Antibody variants against a PilZ protein

The surface this antibody covered was mostly a patch of beta strands and their connecting loops, with helical residues at its margin. Small hydrophobic side chains lay among charged and polar ones. It belonged to the type IV pilus assembly protein PilZ from Desulfovibrionaceae, and the sequence used may represent a single domain.

Target sequence: MDISFDSKNAARGAFRTSLPGLVIKISGYPEPHNVKDFSVNGLAFASGKDKFEVDSQFEIDFILGKKVILSGLVVKVVRDIGKGLIGCVFVDLNKYQEERLDKLVLEVQKRMILLRKQKGVSA

Starting antibody Fv: VH: QVQLVQSGAEVKKPGASVKVSCKAFGYDFTDSFTHWVRQAPGQGLEWVGWIYNDSDKTNYAQKFQGRVTMTRDTSISTAYMELSRLRSDDTAVYYCARSVTHKQYLDIWGQGTMVTVSS VL: DIQMTQSPSSVSASVGDRVTIACRASESVLNELNWYQQRPGKAPQLLIYAAKRLQSGVPSRFSGSGSGTDFTLTINSLQPEDFATYYCQQGLRDPLTFGGGTKLEIK

Predicted starting complex, target first:
């Protein structure tokens, strides 16, 4: 993947990304939670009715639509951002999970770039 | 294009207050944190605290609790840090810096504001 | 609070040298360790985040390694613009804390 070998690949980690319809399923919680944004090292998600304590850890799956697109990620809550947002970092990612997250961030970046080009042409 | 621009240098007497501004350009200010980090002359970096720009939520280092107030005005994409009851050992360059929602690395820094506290 | 210890506090080196700077955390910070460069009279700039990931625009001669408590910044083939002070910083837990800095000077 040419972007993953580019000197600009470091920007992927600093790039916040949000994708409509992206949720996480949190182990032990019946309802999915909306993803505000994510990167290669963490995510922010909406707490909804649930409470999440700083330093707690739990397992999540990323779900888009009805499909699990990446599973078995362990996260640690590092802050209560406010406005119902919870900030997390990924814990102990294996090499496959890191590569999958890198790819997912890149795919969302590509989709967002394409959407901006389409809107720029239309406008 | 993405940058933080801070207000100018300040000279204050002990016991006074100072308010430093930090204006953001080129990104969605409300979708970010503004951190404040200070550096005394010839010394290292010391974190003062953060504000989440989409709310009034703040978190301050313990040594500044009760003396620091961080605010923001989202209509002009500007964060503020006010430090009261100034002492000579508050003399430092005060930087603002950005992080995004779940990340605690500071990817954009302001140019710094020198605050000098002397009698 | 998580204490960050950098070593050495200063190092003298020549253009073309390889330099290694160590950072130790008082408790595990996972991979939430960042490196900053500060040139004289300038604001710090992010070099490396998440222990090993280069920030956009940072030359490939910079690399980061480590996890948990022990981290290393390596600069291969020093350039004149690399003479600066380097700081590590943990981002796992508030308060965010910085190492004491490592000043890299021309020999």
């Amino acid at each position: 993947m040419d972007i993953s070998f580019d000197s600009k690949n470091a920007a992927r980690g600093a790039f916040r990304t949000s994708l409509p319809g992206l949720v996480i399923k949190i182990s032990g919680y019946p309802e999915p939670h909306n993803v505000k944004d994510f990167s290669v090292n963490g995510l922010a998600f909406a707490s909804g009715k649930d409470k999440f304590e700083v330093d707690s850890q739990f397992e999540i799956d990323f779900i888009l639509g009805k499909k699990v697109i990446l599973s078995g990620l362990v996260v640690k809550v590092v802050r209560d951002i406010g406005k119902g947002l919870i900030g997390c970092v990924f814990v102990d990612l294996n090499k496959y999970q890191e590569e999958r997250l890198d790819k997912l961030v890149l795919e969302v970046q590509k989709r967002m770039i394409l959407l901006r080009k389409q809107k720029g042409v239309s406008a | 294009q993405v940058q933080l621009v801070q207000s100018g240098a300040e000279v204050k007497k002990p016991g006074a207050s100072v308010k430093v501004s930090c204006k953001a350009f080129g990104y969605d200010f409300t979708d970010s944190f503004t951190h404040w980090v200070r550096q005394a002359p010839g010394q290292g970096l010391e974190w003062v605290g953060w504000i989440y720009n989409d709310s009034d939520k703040t978190n301050y280092a313990q040594k500044f609790q009760g003396r620091v107030t961080m605010t923001r005005d989202t209509s002009i994409s500007t964060a503020y840090m006010e430090l009261s009851r100034l002492r000579s050992d508050d003399t430092a360059v005060y930087y603002c810096a950005r992080s995004v929602t779940h990340k605690q690395y500071l990817d954009i820094w302001g140019q710094g504001t020198m605050v000098t506290v002397s009698s | 609070d998580i204490q960050m210890t950098q070593s050495p506090s200063s190092v003298s080196a020549s253009v073309g040298d390889r330099v290694t700077i160590a950072c130790r955390a008082s408790e595990s910070v996972l991979n939430e360790l960042n490196w900053y460069q500060q040139r004289p009279g300038k604001a710090p700039q992010l070099l490396i985040y998440a222990a090993k990931r280069l920030q956009s625009g940072v030359p490939s001669r910079f690399s980061g390694s480590g996890s948990g408590t022990d981290f290393t910044l390596t600069i291969n083939s020093l350039q004149p613009e690399d003479f600066a002070t380097y700081y590590c910083q943990q981002g796992l837990r508030d308060p965010l804390t910085f190492g004491g800095g490592t000043k890299l000077e021309i020999k």

All structures and outcomes here were computed rather than measured, so read every effect on binding as a prediction. Antibody residues are labeled VH or VL and numbered sequentially along each chain, while residues without a chain label belong to the target. Each round made one substitution in the template, meaning the best design up to that point.

In round 1, the predicted effect of VH T101→D on binding was detrimental. This CDR-H3 threonine had formed a hydrogen bond with the target's D37, and the variant could not be placed reliably on the target. Aspartate would have brought a negative charge toward another one, a plausible reason for the loss. The threonine stayed.

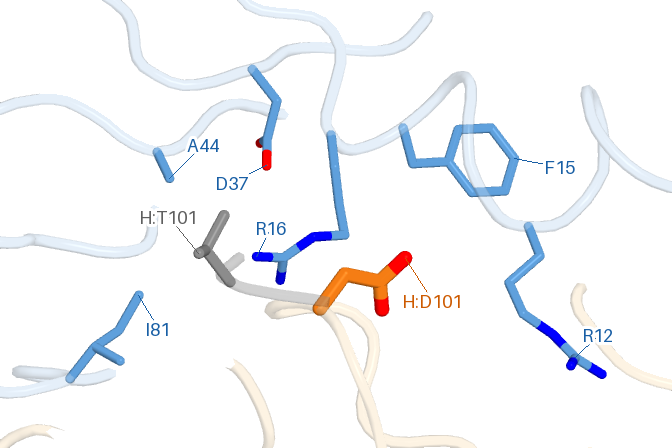
VH T101→D near target R16, D37 and A44, with the old side chain in gray, the new one in orange and target residues in blue. Each close-up shows one of several predicted models, with close polar atoms joined by dashes; a bond that most other predictions lack is treated as absent in the text.

When VH Y105→P was introduced in round 2, predicted binding declined. The tyrosine, also in CDR-H3, had made no consistent contact with the target, and the variant gave no dependable binding orientation. Proline restricts the backbone and may have distorted the loop, though the contacts could not confirm this. The template was unchanged.

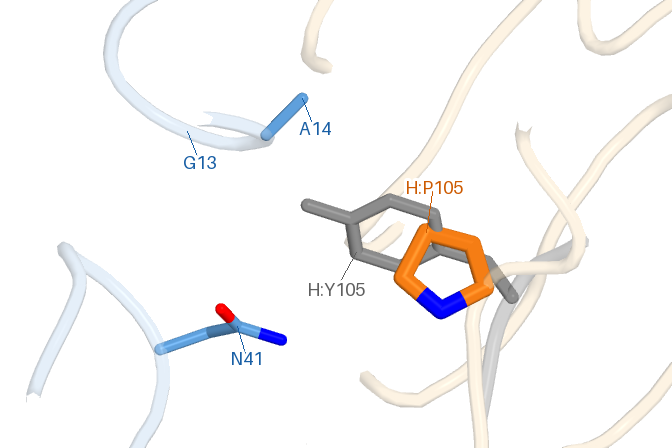
VH Y105→P near target G13, A14 and N41, with the variant laid onto the earlier design's pose.

With VH Y52→W in round 3, the antibody was expected to bind far worse. The CDR-H2 tyrosine had rested against I81, whereas the tryptophan variant had no trustworthy pose. The larger ring may have been hard to accommodate in this template's arrangement, and it was set aside.

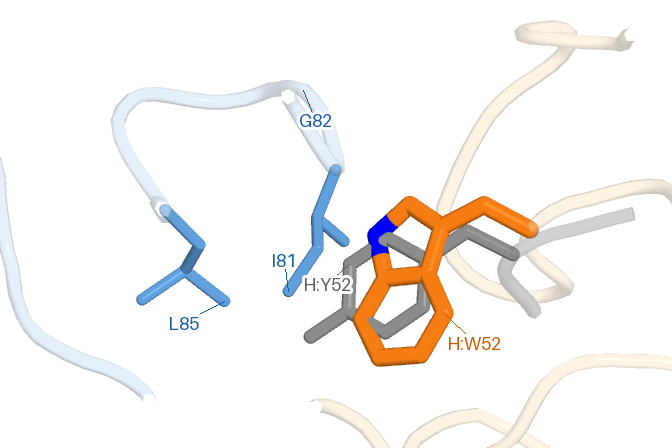
VH Y52→W beside target I81, G82 and L85.

In round 4, the predicted affinity conferred by VH Y105→E exceeded that of the template. Where tyrosine had lacked a regular partner, glutamate grazed A14 and N41, and the antibody shifted on the target. Such faint contacts explained little, although a flexible polar side chain may have suited the area around N41 better than either ring. This variant became the template.

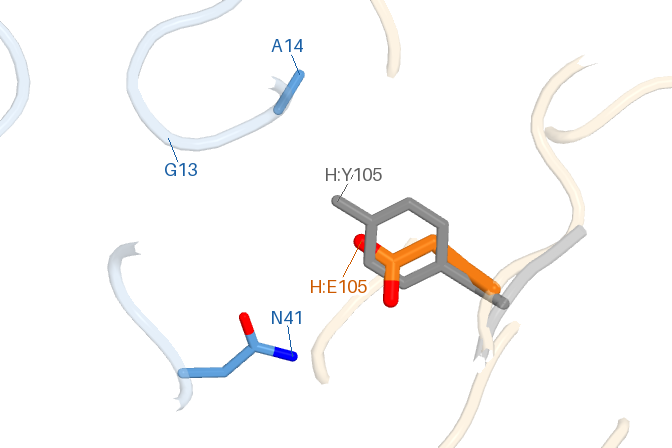
VH Y105→E beside target G13, A14 and N41.

The modeled complex in round 5 suggested that VL A50→Y left binding about the same. At this CDR-L2 position, alanine and tyrosine both lay against N41. The pose moved, VH H102 gained a hydrogen bond to the S39 backbone, VH K103 met S39, and VH E105 formed a hydrogen bond with N41. These additions brought no clear advantage, perhaps because fitting the large ring carried a cost. The template kept alanine.

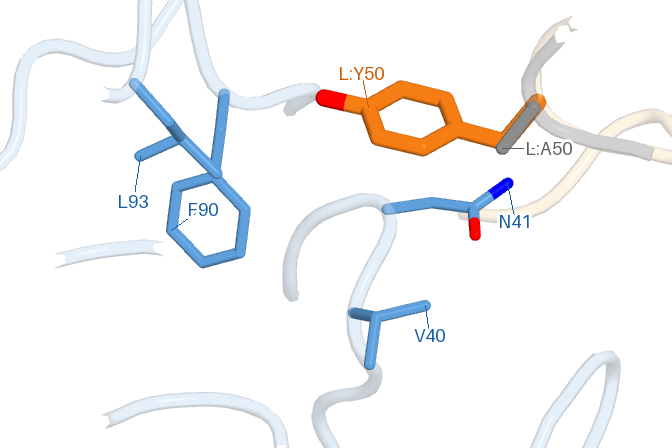
VL A50→Y with target V40, N41, F90 and L93.

In round 6, VL E32→Q had a favorable effect on computed binding. In the current template, this CDR-L1 glutamate leaned on V89 but no longer had its starting hydrogen bond to N41. Glutamine kept the V89 contact and bonded to N41, probably helped by an amide that can donate a hydrogen bond as a carboxylate cannot. As the pose adjusted, VH K103 gained a salt bridge with D2 and VL A50 eased away from N41. The glutamine was carried forward.

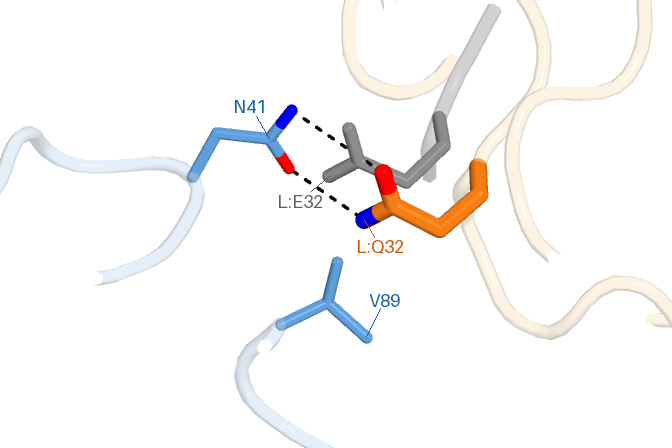
VL E32→Q beside target N41 and V89.

When VL D94→S was introduced in round 7, modeled binding weakened. The CDR-L3 aspartate had formed a salt bridge with R79, while the uncharged serine found no lasting partner. Elsewhere, VH Q104 settled against R79, VH H102 traded S39 packing for a hydrogen bond to the G42 backbone, and VH K103 lost its bridge to D2. The missing charge pairing probably outweighed the gains, and aspartate was retained.

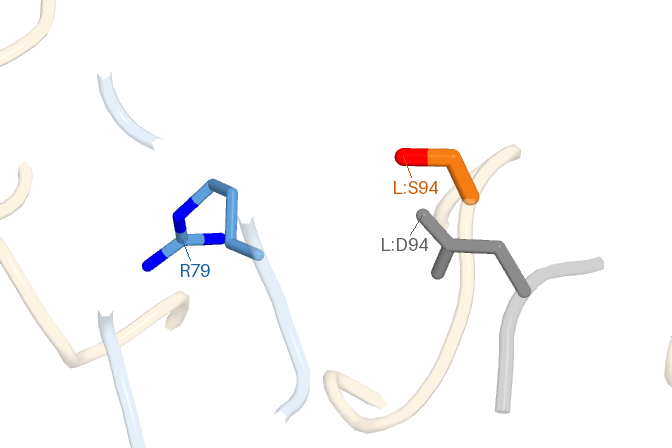
VL D94→S next to target R79.

With VH Y52→I in round 8, the antibody was predicted to bind less well. Tyrosine had by now spanned I81 and L85, but isoleucine reached only I81. The antibody repositioned, bringing VH Q104 against R79 while separating VH F33 from I81 and VH W50 from R79. A shorter, branched side chain seemed unable to cover this hydrophobic patch as a ring did. The template stood.

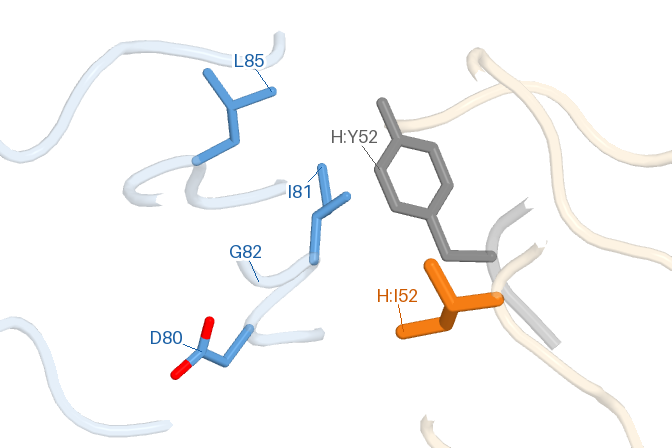
VH Y52→I with target D80, I81, G82 and L85.

Round 9 tried VH Y52→W on the updated template, and its predicted affinity roughly equaled the template's. Tryptophan touched I81 but not L85, and VH D54 stopped packing against K83. The substitution had fared far worse before VH E105 and VL Q32 were present, so the accompanying changes in pose may have made room for it. Tyrosine remained in place.

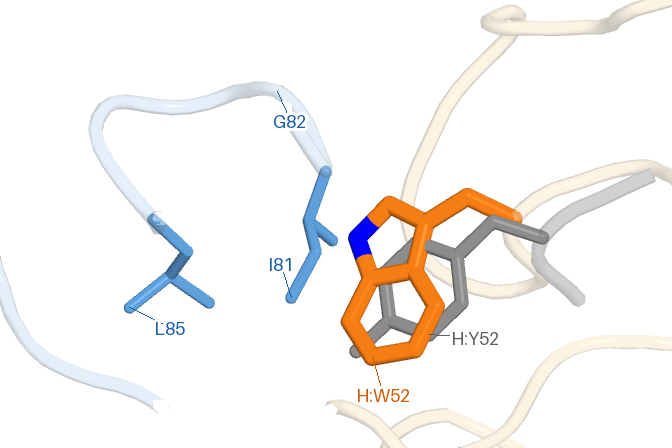
VH Y52→W with target I81, G82 and L85.

In round 10, the modeled complex suggested that VL D94→G loosened binding. Glycine gave up the salt bridge to R79 and made no stable contact of its own. In the altered pose, VH H102 bonded to the G42 backbone and VH Q104 lay against R79. Serine had fared similarly, which pointed to the lost negative charge as the shared cause. The template kept aspartate.

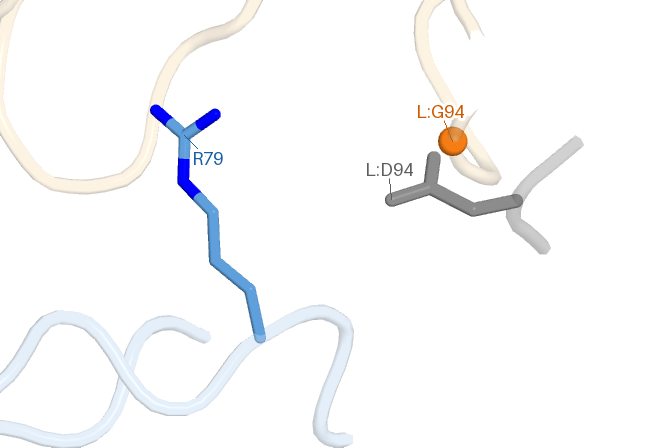
VL D94→G next to target R79.

The computed effect of VH S55→Q in round 11 was unfavorable. The CDR-H2 serine had sat against K83. Glutamine kept that contact, reached G82 and formed a hydrogen bond with the I81 backbone, but nearby VH K57 lost its salt bridge to D80. The longer side chain may have gained its contacts at the expense of a more valuable one, and it was not kept.

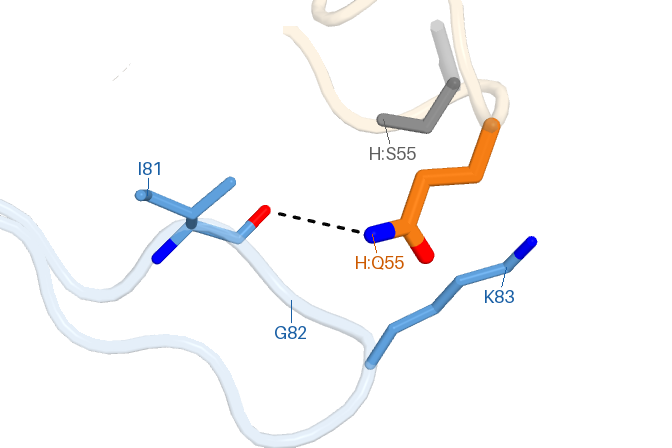
VH S55→Q beside target I81, G82 and K83.

When VL A50→V was introduced in round 12, predicted binding improved. Alanine had only brushed N41 in this template, whereas valine nestled against it. VH K103 also met N41, and VH Y52 extended over G82 and K83, although VH T101 and VH H102 lost their hydrogen bonds to D37. A modest increase in bulk apparently filled a gap. Tyrosine had offered no such benefit, albeit in an earlier template. Valine was carried forward.

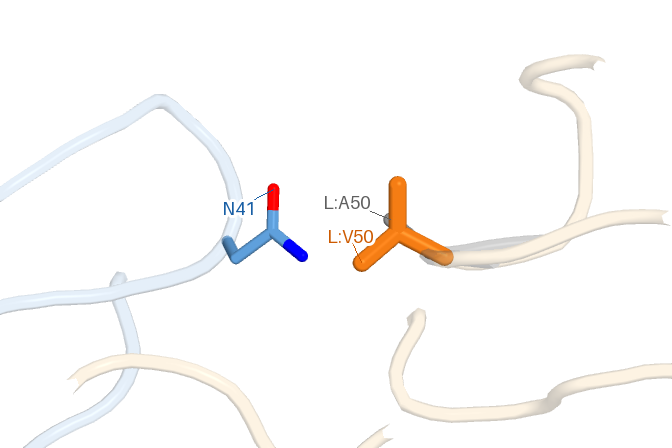
VL A50→V next to target N41.

With VH Q104→L in round 13, the antibody was expected to bind more weakly. The CDR-H3 glutamine had formed a hydrogen bond with R79, and leucine instead lay on V78 and V89. The pose changed, restoring the hydrogen bonds to D37 but pulling VH Y52 off G82 and K83, and VH K103 off N41. Hydrophobic contact seemed a poor exchange for the polar link and the packing that accompanied it. Glutamine stayed.

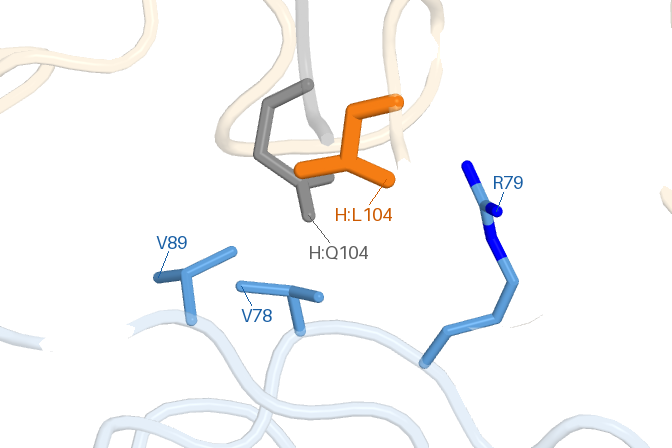
VH Q104→L with target V78, R79 and V89.

In round 14, the modeled affinity conferred by VL R53→Y trailed that of the template. The CDR-L2 arginine had rested on V40 while forming salt bridges with the helical residues E98 and D102. Tyrosine preserved only the V40 contact. As the antibody moved, VH T101 met K36 and the D37 hydrogen bonds returned, but VH Y52 left K83 and L85, and VH H102 lost its S39 packing. Removing a positive charge from an acidic patch was the likeliest cause, and arginine was retained.

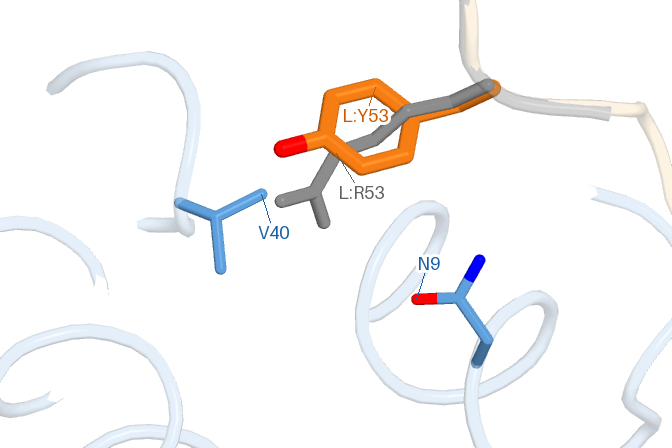
VL R53→Y near target N9 and V40, with the old binder laid onto the new pose.

The modeled complex in round 15 suggested that VH Y27→V made little difference to binding. Neither side chain at this CDR-H1 position engaged the target consistently, which may explain the tolerance. VH T101 gained contact with I81 and VH Q104 with V89, while VH H102 lost contact with G42. The template did not change.

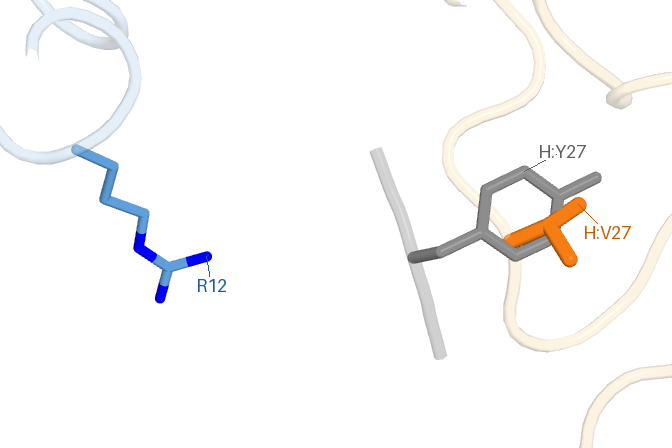
VH Y27→V near target R12.

The best design in the series carried VH Y105→E, VL E32→Q and VL A50→V. It ranked far above the start in predicted binding, and its interface was modeled with confidence.

Final antibody Fv: VH: QVQLVQSGAEVKKPGASVKVSCKAFGYDFTDSFTHWVRQAPGQGLEWVGWIYNDSDKTNYAQKFQGRVTMTRDTSISTAYMELSRLRSDDTAVYYCARSVTHKQELDIWGQGTMVTVSS VL: DIQMTQSPSSVSASVGDRVTIACRASESVLNQLNWYQQRPGKAPQLLIYVAKRLQSGVPSRFSGSGSGTDFTLTINSLQPEDFATYYCQQGLRDPLTFGGGTKLEIK

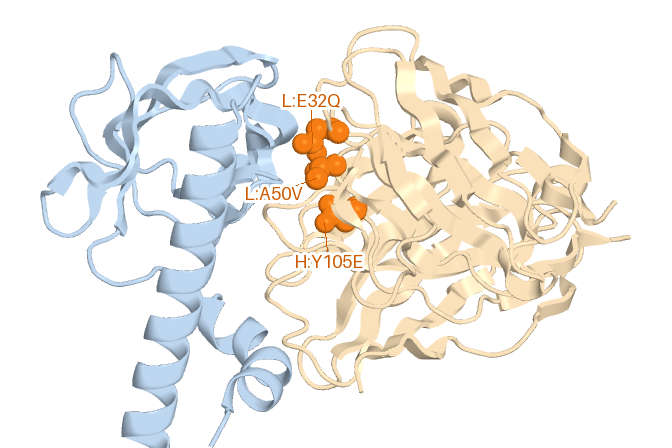
The whole final complex, with the target in pale blue, the binder in pale orange and side chains that differ from the start as orange spheres.

Around the target's N41, the predictions favored polar partners and compact packing: glutamate at VH 105 and glutamine at VL 32 for hydrogen bonds, with valine at VL 50 alongside. Over I81 and L85, they favored an aromatic ring at VH 52, where tyrosine was safer than tryptophan. VH F33 against R79 and I81, and VH H102 along the stretch from D37 to L43, also carried the modeled interface, though neither was varied.

The target's charged residues called for matching partners. The predictions favored an acid at VL 94 and a polar amide at VH 104 for R79, arginine at VL 53 for E98 and D102, and a small residue at VH 55 that left VH K57 paired with D80. They argued against an acid at VH 101 facing D37, proline at VH 105, and trading salt bridges for uncharged contacts.